# Editing a minibinder against dual specificity protein phosphatase 26

Our target was dual specificity protein phosphatase 26: MCPGNWLWASMTFMARFSRSSSRSPVRTRGNLEEMPTVQHPFLNVFELERLLYTGKTACNHADEVWPGLYLGDQDMANNRRELRRLGITHVLNASHSRWRGTPEAYEGLGIRYLGVEAHDSPAFDMSIHFQTAADFIHRALSQPGGKILVHCAVGVSRSATLVLAYLMLYHHLTLVEAIKKVKDHRGIIPNRGFLRQLLALDRRLRQGLEA

We started from this minibinder: QNDIDKYLTKAQLRKLFYLMIYYFGQDIYDQLIDWAEKLGLEGGEISISDLIKFGKNHLPDEDFEEILKILKKLQ

The predicted pose of the binder on its target:
Amino acid sequence: MCPGNWLWASMTFMARFSRSSSRSPVRTRGNLEEMPTVQHPFLNVFELERLLYTGKTACNHADEVWPGLYLGDQDMANNRRELRRLGITHVLNASHSRWRGTPEAYEGLGIRYLGVEAHDSPAFDMSIHFQTAADFIHRALSQPGGKILVHCAVGVSRSATLVLAYLMLYHHLTLVEAIKKVKDHRGIIPNRGFLRQLLALDRRLRQGLEA
Amino acid sequence: QNDIDKYLTKAQLRKLFYLMIYYFGQDIYDQLIDWAEKLGLEGGEISISDLIKFGKNHLPDEDFEEILKILKKLQ
């Protein structure tokens, strides 16, 4: 059973009612939104919050956010029929717990598995997993026919953070570019601690520490 | 004068979901939902006073300050 079942029911329920919302028109635009940027732990708070509120807000159980790269929830990870239908060859579980997420769960499917133990908390250091997760994603997508599901419980924070790190490390996107790319396909919400860690990665990569 | 016992609107509930995950991560959001369900609050009918009670009773003081930020942003 996945945490957040109430969330999915709530979002489905709200989507039904939102069709009848007679809401207000967009006010204005054309103003300058140049705000002083903070480059430290609370860096770009307004910019990052704005990115999280723009673009897609909905999530399917899995969304293809980059060619062959799927971001999804635990329900998708447990759906062996859908994994086979999509041709998933690799699974990265960003919510691996002490007694869940065993590679034997995919026996008979030929699926390679990596479990990352992580908590969805701003205090958790996800950055210790950035390179290992990015390498696994890269290996999966470099194989002929390779497709990977990167998931956590809901697929919006932990798994999204690892996917963003991959796009920055292997495809040289800035953090803003990576968020925009993924938000075109899925309503992600990395927590503010994960966003700070991604900003730190972005700074290192922009300083040209290596190509 | 705010009516803190009024339930959040649908738009505010969507924003609450985003803000709770952004500020605390999903684990704390799941605790809020579980707490609300145990109190018999139906399907996400949550008031500002419920959020204050949750923050005071279930979070450390520093996390309670973040609840206050969420309340401000829901307006």
């Amino acid at each position: 059973m996945c945490p957040g079942n109430w969330l999915w029911a709530s979002m489905t329920f709200m989507a039904r009612f939102s069709r009848s919302s007679s809401r207000s028109p967009v006010r204005t635009r054309g103003n300058l939104e140049e705000m002083p940027t903070v480059q430290h732990p609370f860096l770009n708070v307004f910019e990052l919050e704005r990115l999280l509120y723009t673009g897609k807000t909905a999530c399917n159980h899995a969304d293809e956010v980059w060619p062959g790269l799927y971001l999804g929830d635990q329900d998708m990870a447990n759906n062996r029929r859908e994994l086979r239908r999509l041709g998933i060859t690799h699974v990265l579980n960003a919510s691996h717990s002490r007694w869940r997420g065993t590679p034997e769960a995919y026996e008979g499917l030929g699926i390679r598995y990596l479990g990352v133990e992580a908590h969805d908390s701003p205090a958790f250091d996800m950055s210790i997993h950035f390179q290992t997760a990015a390498d696994f994603i890269h290996r999966a997508l470099s194989q002929p026919g390779g497709k990977i599901l990167v998931h956590c419980a809901v697929g919006v924070s932990r798994s999204a953070t690892l996917v963003l790190a991959y796009l920055m490390l292997y495809h040289h996107l800035t953090l803003v570019e990576a968020i925009k790319k993924v938000k075109d396909h899925r309503g992600i919400i990395p927590n503010r601690g994960f966003l700070r860690q991604l900003l730190a990665l972005d700074r290192r990569l922009r300083q040209g520490l290596e190509a | 004068q705010n009516d803190i016992d009024k339930y959040l609107t649908k738009a505010q509930l969507r924003k609450l979901f985003y803000l709770m995950i952004y500020y605390f991560g999903q684990d704390i959001y799941d605790q809020l939902i579980d707490w609300a369900e145990k109190l018999g609050l139906e399907g996400g009918e949550i008031s500002i006073s419920d959020l204050i009670k949750f923050g005071k009773n279930h979070l450390p003081d520093e996390d309670f300050e973040e609840i206050l930020k969420i309340l401000k942003k829901l307006q």

Nobody measured binding here; every structure and outcome came from a prediction model.

## K15Y

We began in the binder's first helix, where Lys15 had no lasting hold on the target. Assuming the binder acquired K15Y, the complex was predicted to be far less stable than with the incumbent, our starting design. The model could not place the variant reliably, and the contacts did not tell us why.

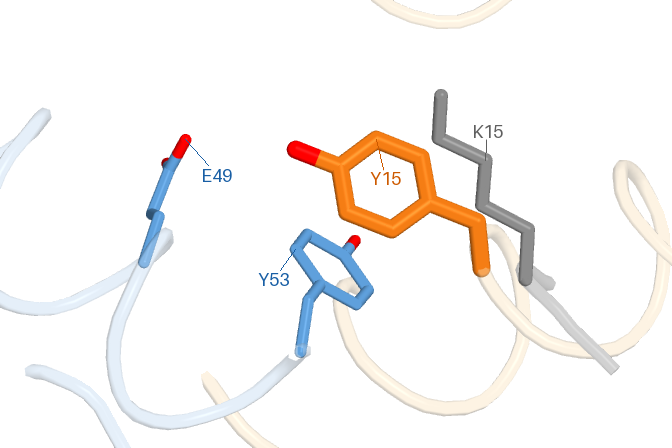
K15Y overlaid on the earlier pose near Glu49 and Tyr53, with the old side chain gray, the new one orange and target residues blue. The close-ups each come from a single predicted structure, whose polar contacts are dashed; the description keeps to bonds found in a majority of the models.

## Y23F

Further along, Tyr23 lay against the target's Arg192 and hydrogen-bonded to it through the binder backbone. Through Y23F, predicted affinity fell sharply. No dependable pose emerged. Only a hydroxyl had gone, so that group may have mattered, although it had no clear partner yet.

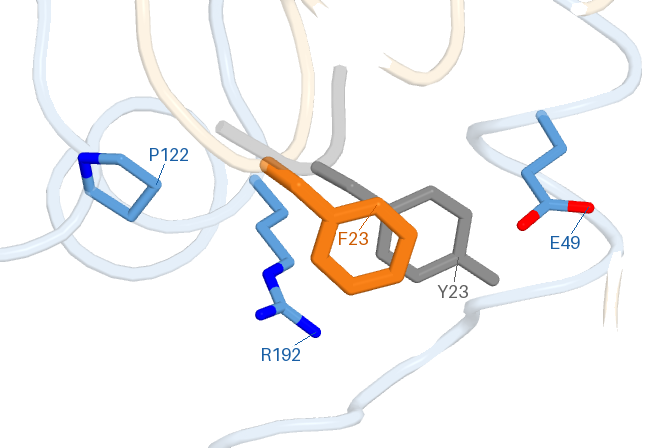
Y23F overlaid on the earlier pose near target Glu49, Pro122 and Arg192.

## K10R, L19A and Q26V

In helix 1, Lys10 touched target Phe17 and Leu19 touched target Tyr53. In helix 2, Gln26 met target Asp120 and Val154, its backbone hydrogen-bonding to the aspartate. Modeling suggested that, upon these three edits, the binder lost much of its affinity. Its placement became uncertain, and we could not single out one edit.

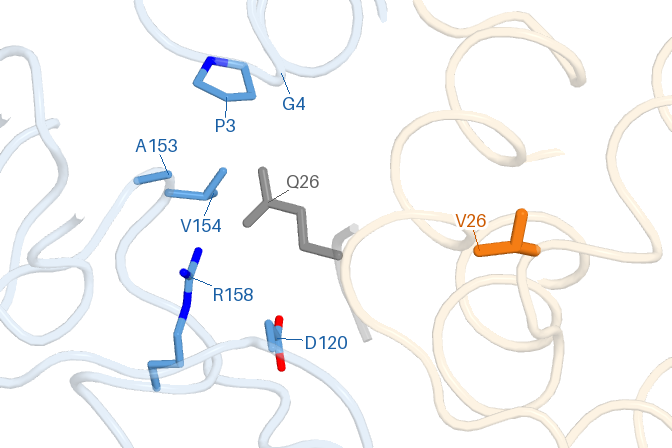
Q26V overlaid on the earlier pose near target Asp120, Val154 and Arg158.

## E37H

Glu37, in helix 2, rested against the target's Trp6. E37H rendered the binder neither more nor less potent in the predictions, so we kept the incumbent. The binder moved and histidine found no regular partner, suggesting that the old contact was dispensable.

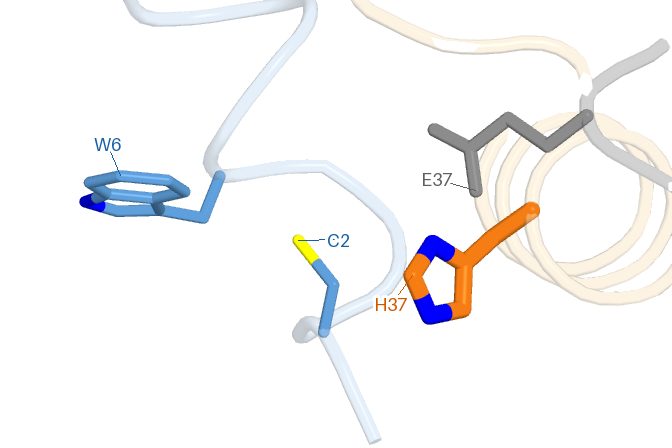
E37H near target Cys2 and Trp6.

## Y18F

Back in helix 1, Tyr18 contacted target Tyr53, Thr57 and Ile189, and hydrogen-bonded to the Thr57 backbone. Against the target, the Y18F variant was predicted to perform better, and it became the incumbent. The binder resettled with its ring among target Glu49, Leu52, Tyr53 and Ile189. This largely hydrophobic patch probably suited a plain ring well enough to outweigh the lost hydrogen bond.

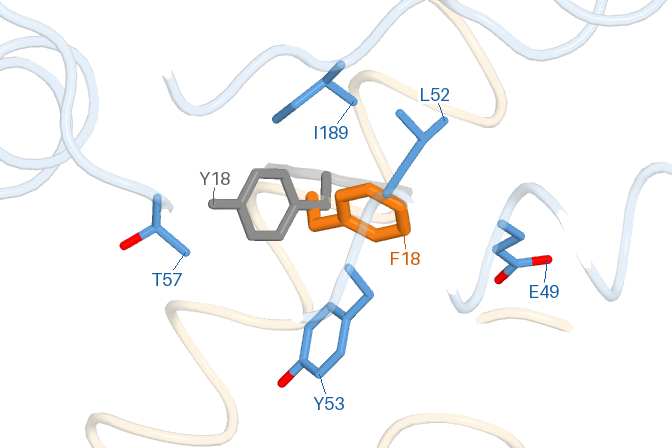
Y18F among target Glu49, Leu52, Tyr53, Thr57 and Ile189.

## K15W, Q26I and I33V

By now, the binder's Lys15 leaned on target Tyr53, Gln26 still met target Asp120 and Val154, and Ile33, in helix 2, touched target Trp8 and Ala9. The binder with all three edits was predicted to underperform the incumbent badly, and had no reliable pose. A bulky aromatic at 15 or a beta-branched residue at 26 might have fitted poorly, but neither was isolated here.

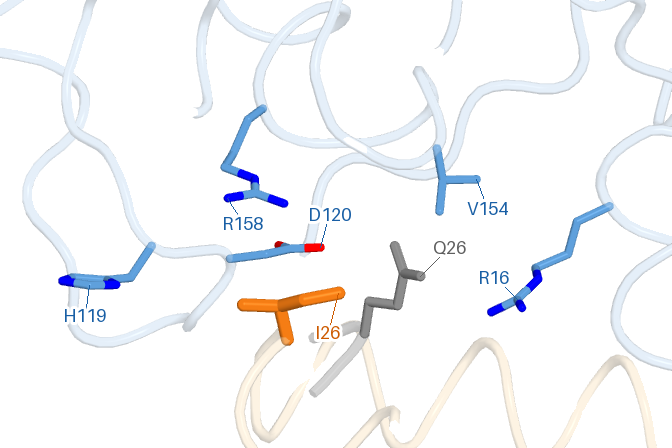
Q26I overlaid on the earlier pose near target His119, Asp120 and Val154.

## R14Y, L41Y and E45W

Arg14, in helix 1, lay against target Tyr53 and hydrogen-bonded to its side chain and backbone. In a binder loop, Leu41 grazed target Asn5, while Glu45 had no regular partner. With these three aromatics, the complex was expected to be far less stable. The model found no convincing arrangement; losing arginine's hydrogen bonds was one possible cause.

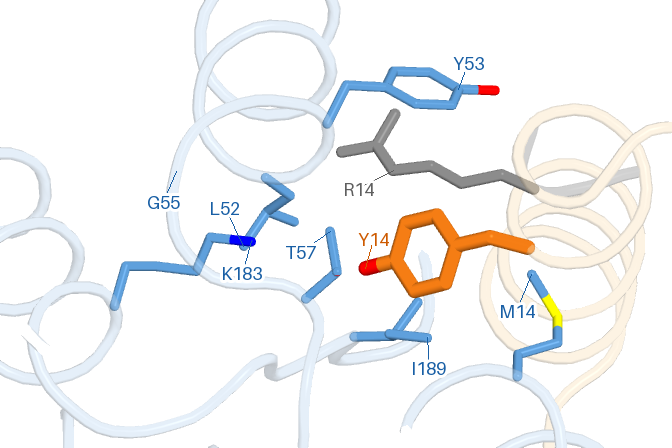
R14Y near target Leu52, Tyr53 and Thr57.

## G43P

In that same loop, Gly43 made no persistent contact. Through G43P, predicted affinity rose, and we had a new incumbent. The binder repositioned, bringing both Pro43 and Glu37 against target Trp6. Proline restricts the backbone and stacks well on aromatic rings, and either property could have helped.

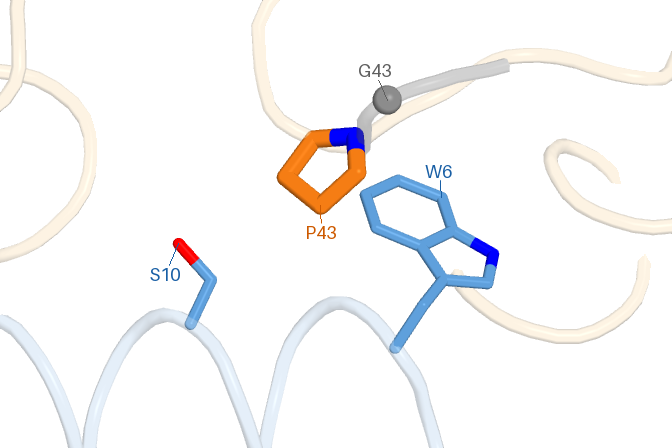
G43P near target Trp6 and Ser10, with the old binder overlaid on the new pose.

## F17M

The binder's Phe17, in helix 1, sat against target Met11 and Ile189. Modeling suggested that, upon F17M, the binder gained affinity, so this edit stayed too. Methionine contacted target Trp8 instead. Perhaps a flexible hydrophobic chain followed this surface better than a rigid ring.

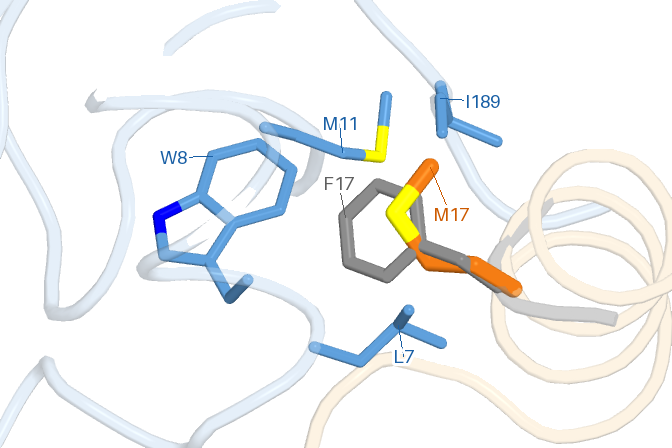
F17M among target Leu7, Trp8, Met11 and Ile189.

## L19I

Nearby, Leu19 only brushed target Glu49. L19I rendered the binder less potent in the model, and we set it aside. Isoleucine had no lasting contact. The binder's Tyr22 reached target Asn191 and Tyr23 hydrogen-bonded to target Glu49, but Lys15 left target Tyr53 and Ile33 left target Asn5. Branching next to the backbone may have disturbed the helix.

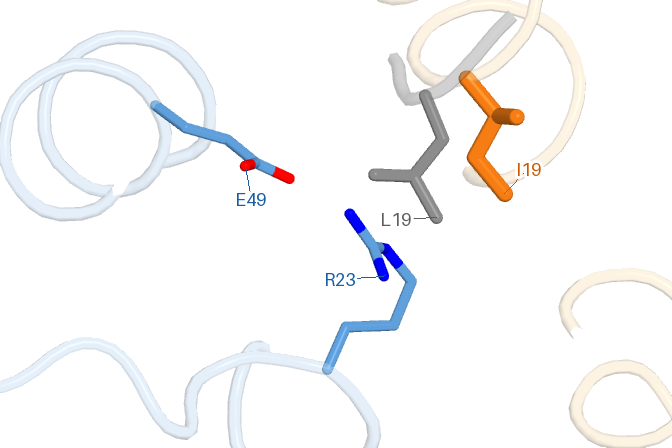
L19I near target Arg23 and Glu49.

## I33L

The incumbent's Ile33 lay against target Asn5 and Trp6. The I33L variant was predicted to perform on par with it and was not adopted. Leucine kept both contacts, so either isomer apparently served.

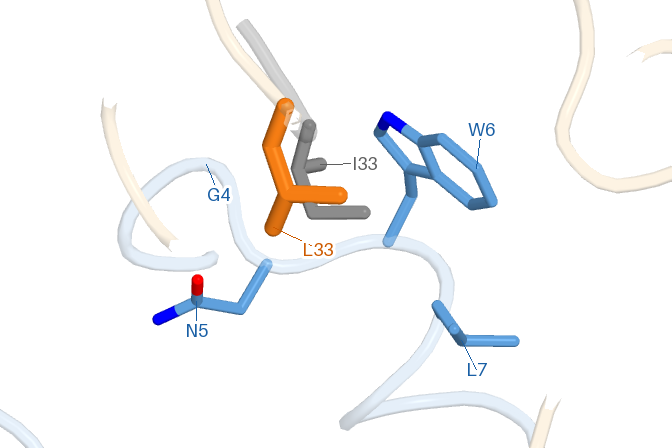
I33L near target Gly4, Asn5, Trp6 and Leu7.

## Y23F in the new background

We returned to Tyr23, still lying against target Arg192 with its backbone hydrogen bond. The binder with Y23F was predicted to fall far short of the incumbent. Notice that phenylalanine kept both interactions. The binder shifted, however: Tyr22 gained contact with target Asn191 and a hydrogen bond to target Glu49, while Phe18, Asp27 and Ile33 lost target Glu49, Asp120 and Asn5, respectively. The hydroxyl may have helped set the binder's orientation.

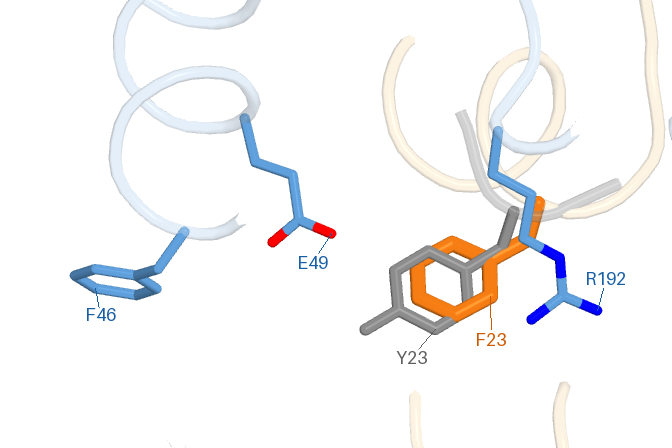
Y23F near target Phe46, Glu49 and Arg192.

## Y29L, I33L and K73E

In helix 2, Tyr29 touched target Leu7, and Ile33 target Asn5 and Trp6. In helix 4, Lys73 formed a salt bridge with target Glu49. Given these edits, the complex was predicted to be much less stable. Neither leucine held a contact, the binder's Asp27 left target Asp120, and Glu73 put negative charge beside target Glu49. Since I33L alone had been neutral, that repulsion and the lost tyrosine were the likelier causes.

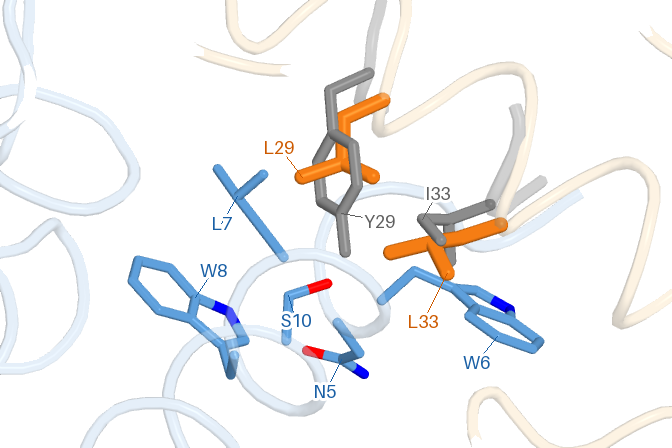
I33L and Y29L near target Asn5, Trp6 and Leu7.

## Q26G

Gln26 still contacted target Asp120 and Val154, with a backbone hydrogen bond to the former. Through Q26G, predicted affinity held steady, and the incumbent remained. Glycine gave up the packing but kept backbone bonding to Asp120. As the binder shifted, Tyr23 hydrogen-bonded to target Glu49 and Ile33 left target Asn5. The backbone seemed to matter more here than the side chain.

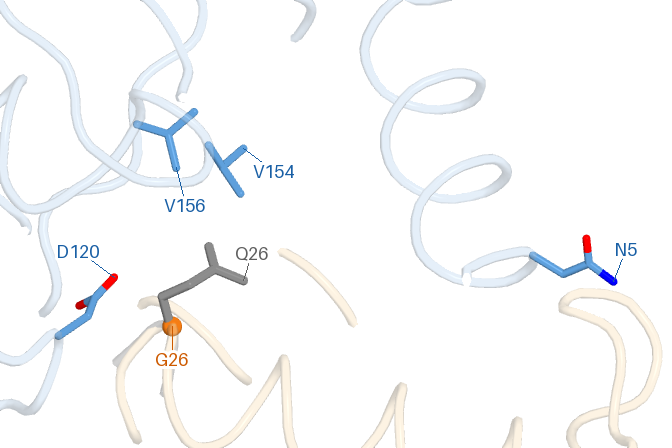
Q26G near target Asp120, Val154 and Val156.

## K10E, F24L and D30E

In helix 1, Lys10 now had no regular partner, and Phe24 skimmed target Asp120, Ser121 and Pro122. In helix 2, Asp30 grazed target Asn5. Modeling suggested that, upon these edits, the binder gained affinity, making this candidate the incumbent.

The new residues made only glancing contacts: Glu10 with target Pro3 and Gly4, Leu24 with the same loop as before, and Glu30 with target Val154. The binder moved, Ile33 left target Asn5, and Tyr23 both touched and hydrogen-bonded to target Glu49. But similar changes had accompanied the neutral Q26G, so the gain stayed unexplained, and no single edit earned the credit.

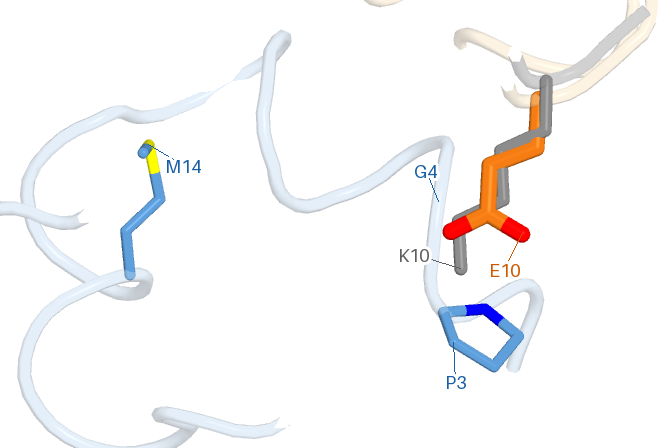
K10E near target Pro3, Gly4 and Met14.

## L74V

Leu74, in helix 4, had no persistent target contact. L74V left predicted potency about the same, and we did not keep it. The binder shifted, but valine also stayed clear of the target, which probably explained the tolerance.

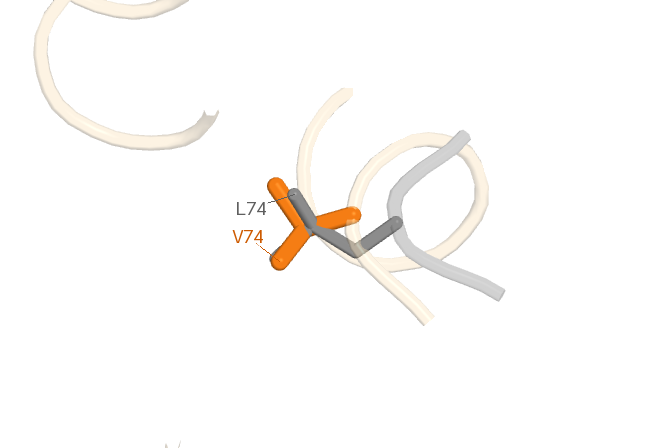
L74V, with no target residue close enough to draw.

## R14L

The binder's Arg14 no longer had a consistent partner on the target. Even so, the R14L variant was predicted to perform far worse than the incumbent, with no trustworthy pose. The contacts did not explain this, though arginine's charge might have mattered.

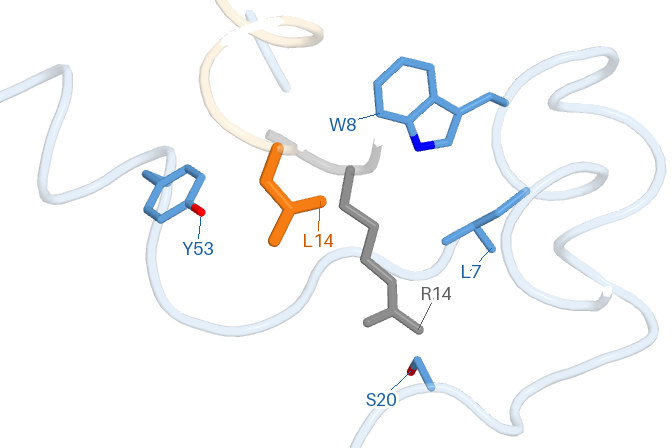
R14L overlaid on the earlier pose near target Leu7, Trp8 and Tyr53.

## What the predictions favored

The best design carried K10E, F17M, Y18F, F24L, D30E and G43P. It was predicted to bind far better than the start, with a confidently modeled interface: QNDIDKYLTEAQLRKLMFLMIYYLGQDIYEQLIDWAEKLGLEPGEISISDLIKFGKNHLPDEDFEEILKILKKLQ

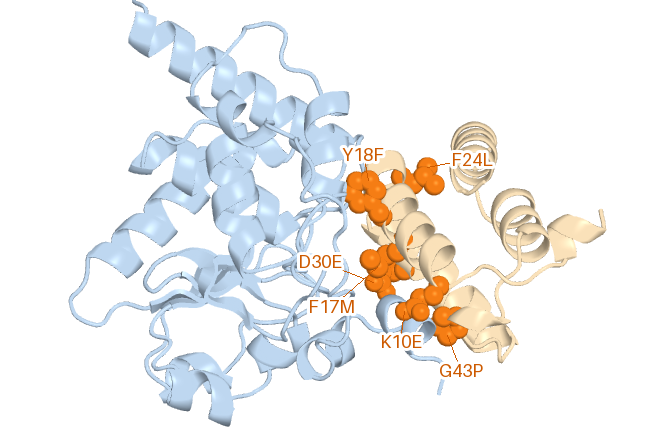
The final complex, with the target pale blue, the binder pale orange and side chains that differ from the start as orange spheres.

So what did this target want? The predictions favored a hydrophobic face on helix 1: flexible methionine at 17 against target Met11, phenylalanine at 18 against target Leu52, Tyr53 and Ile189, and Ile21 beside that same isoleucine. The binder's Tyr22, never edited, covered target Glu49, Leu52, Arg192 and Leu195.

Polar contacts surrounded that face. Position 23 favored tyrosine, which bridged target Glu49 and Arg192. The binder's Glu66 formed a salt bridge with that arginine, and positions 26 and 27 hydrogen-bonded to target Asp120, largely through backbone. Proline suited loop position 43, ending up against target Asn5.

The predictions argued against removing the hydroxyl at 23, replacing Arg14 with leucine, putting tyrosine at 15, where lysine came to rest on target Tyr53, or putting isoleucine at 19. More tentatively, since these came only in combinations, they discouraged beta-branched residues at 26, leucine at 29, and an acid at 73 facing the target's Glu49.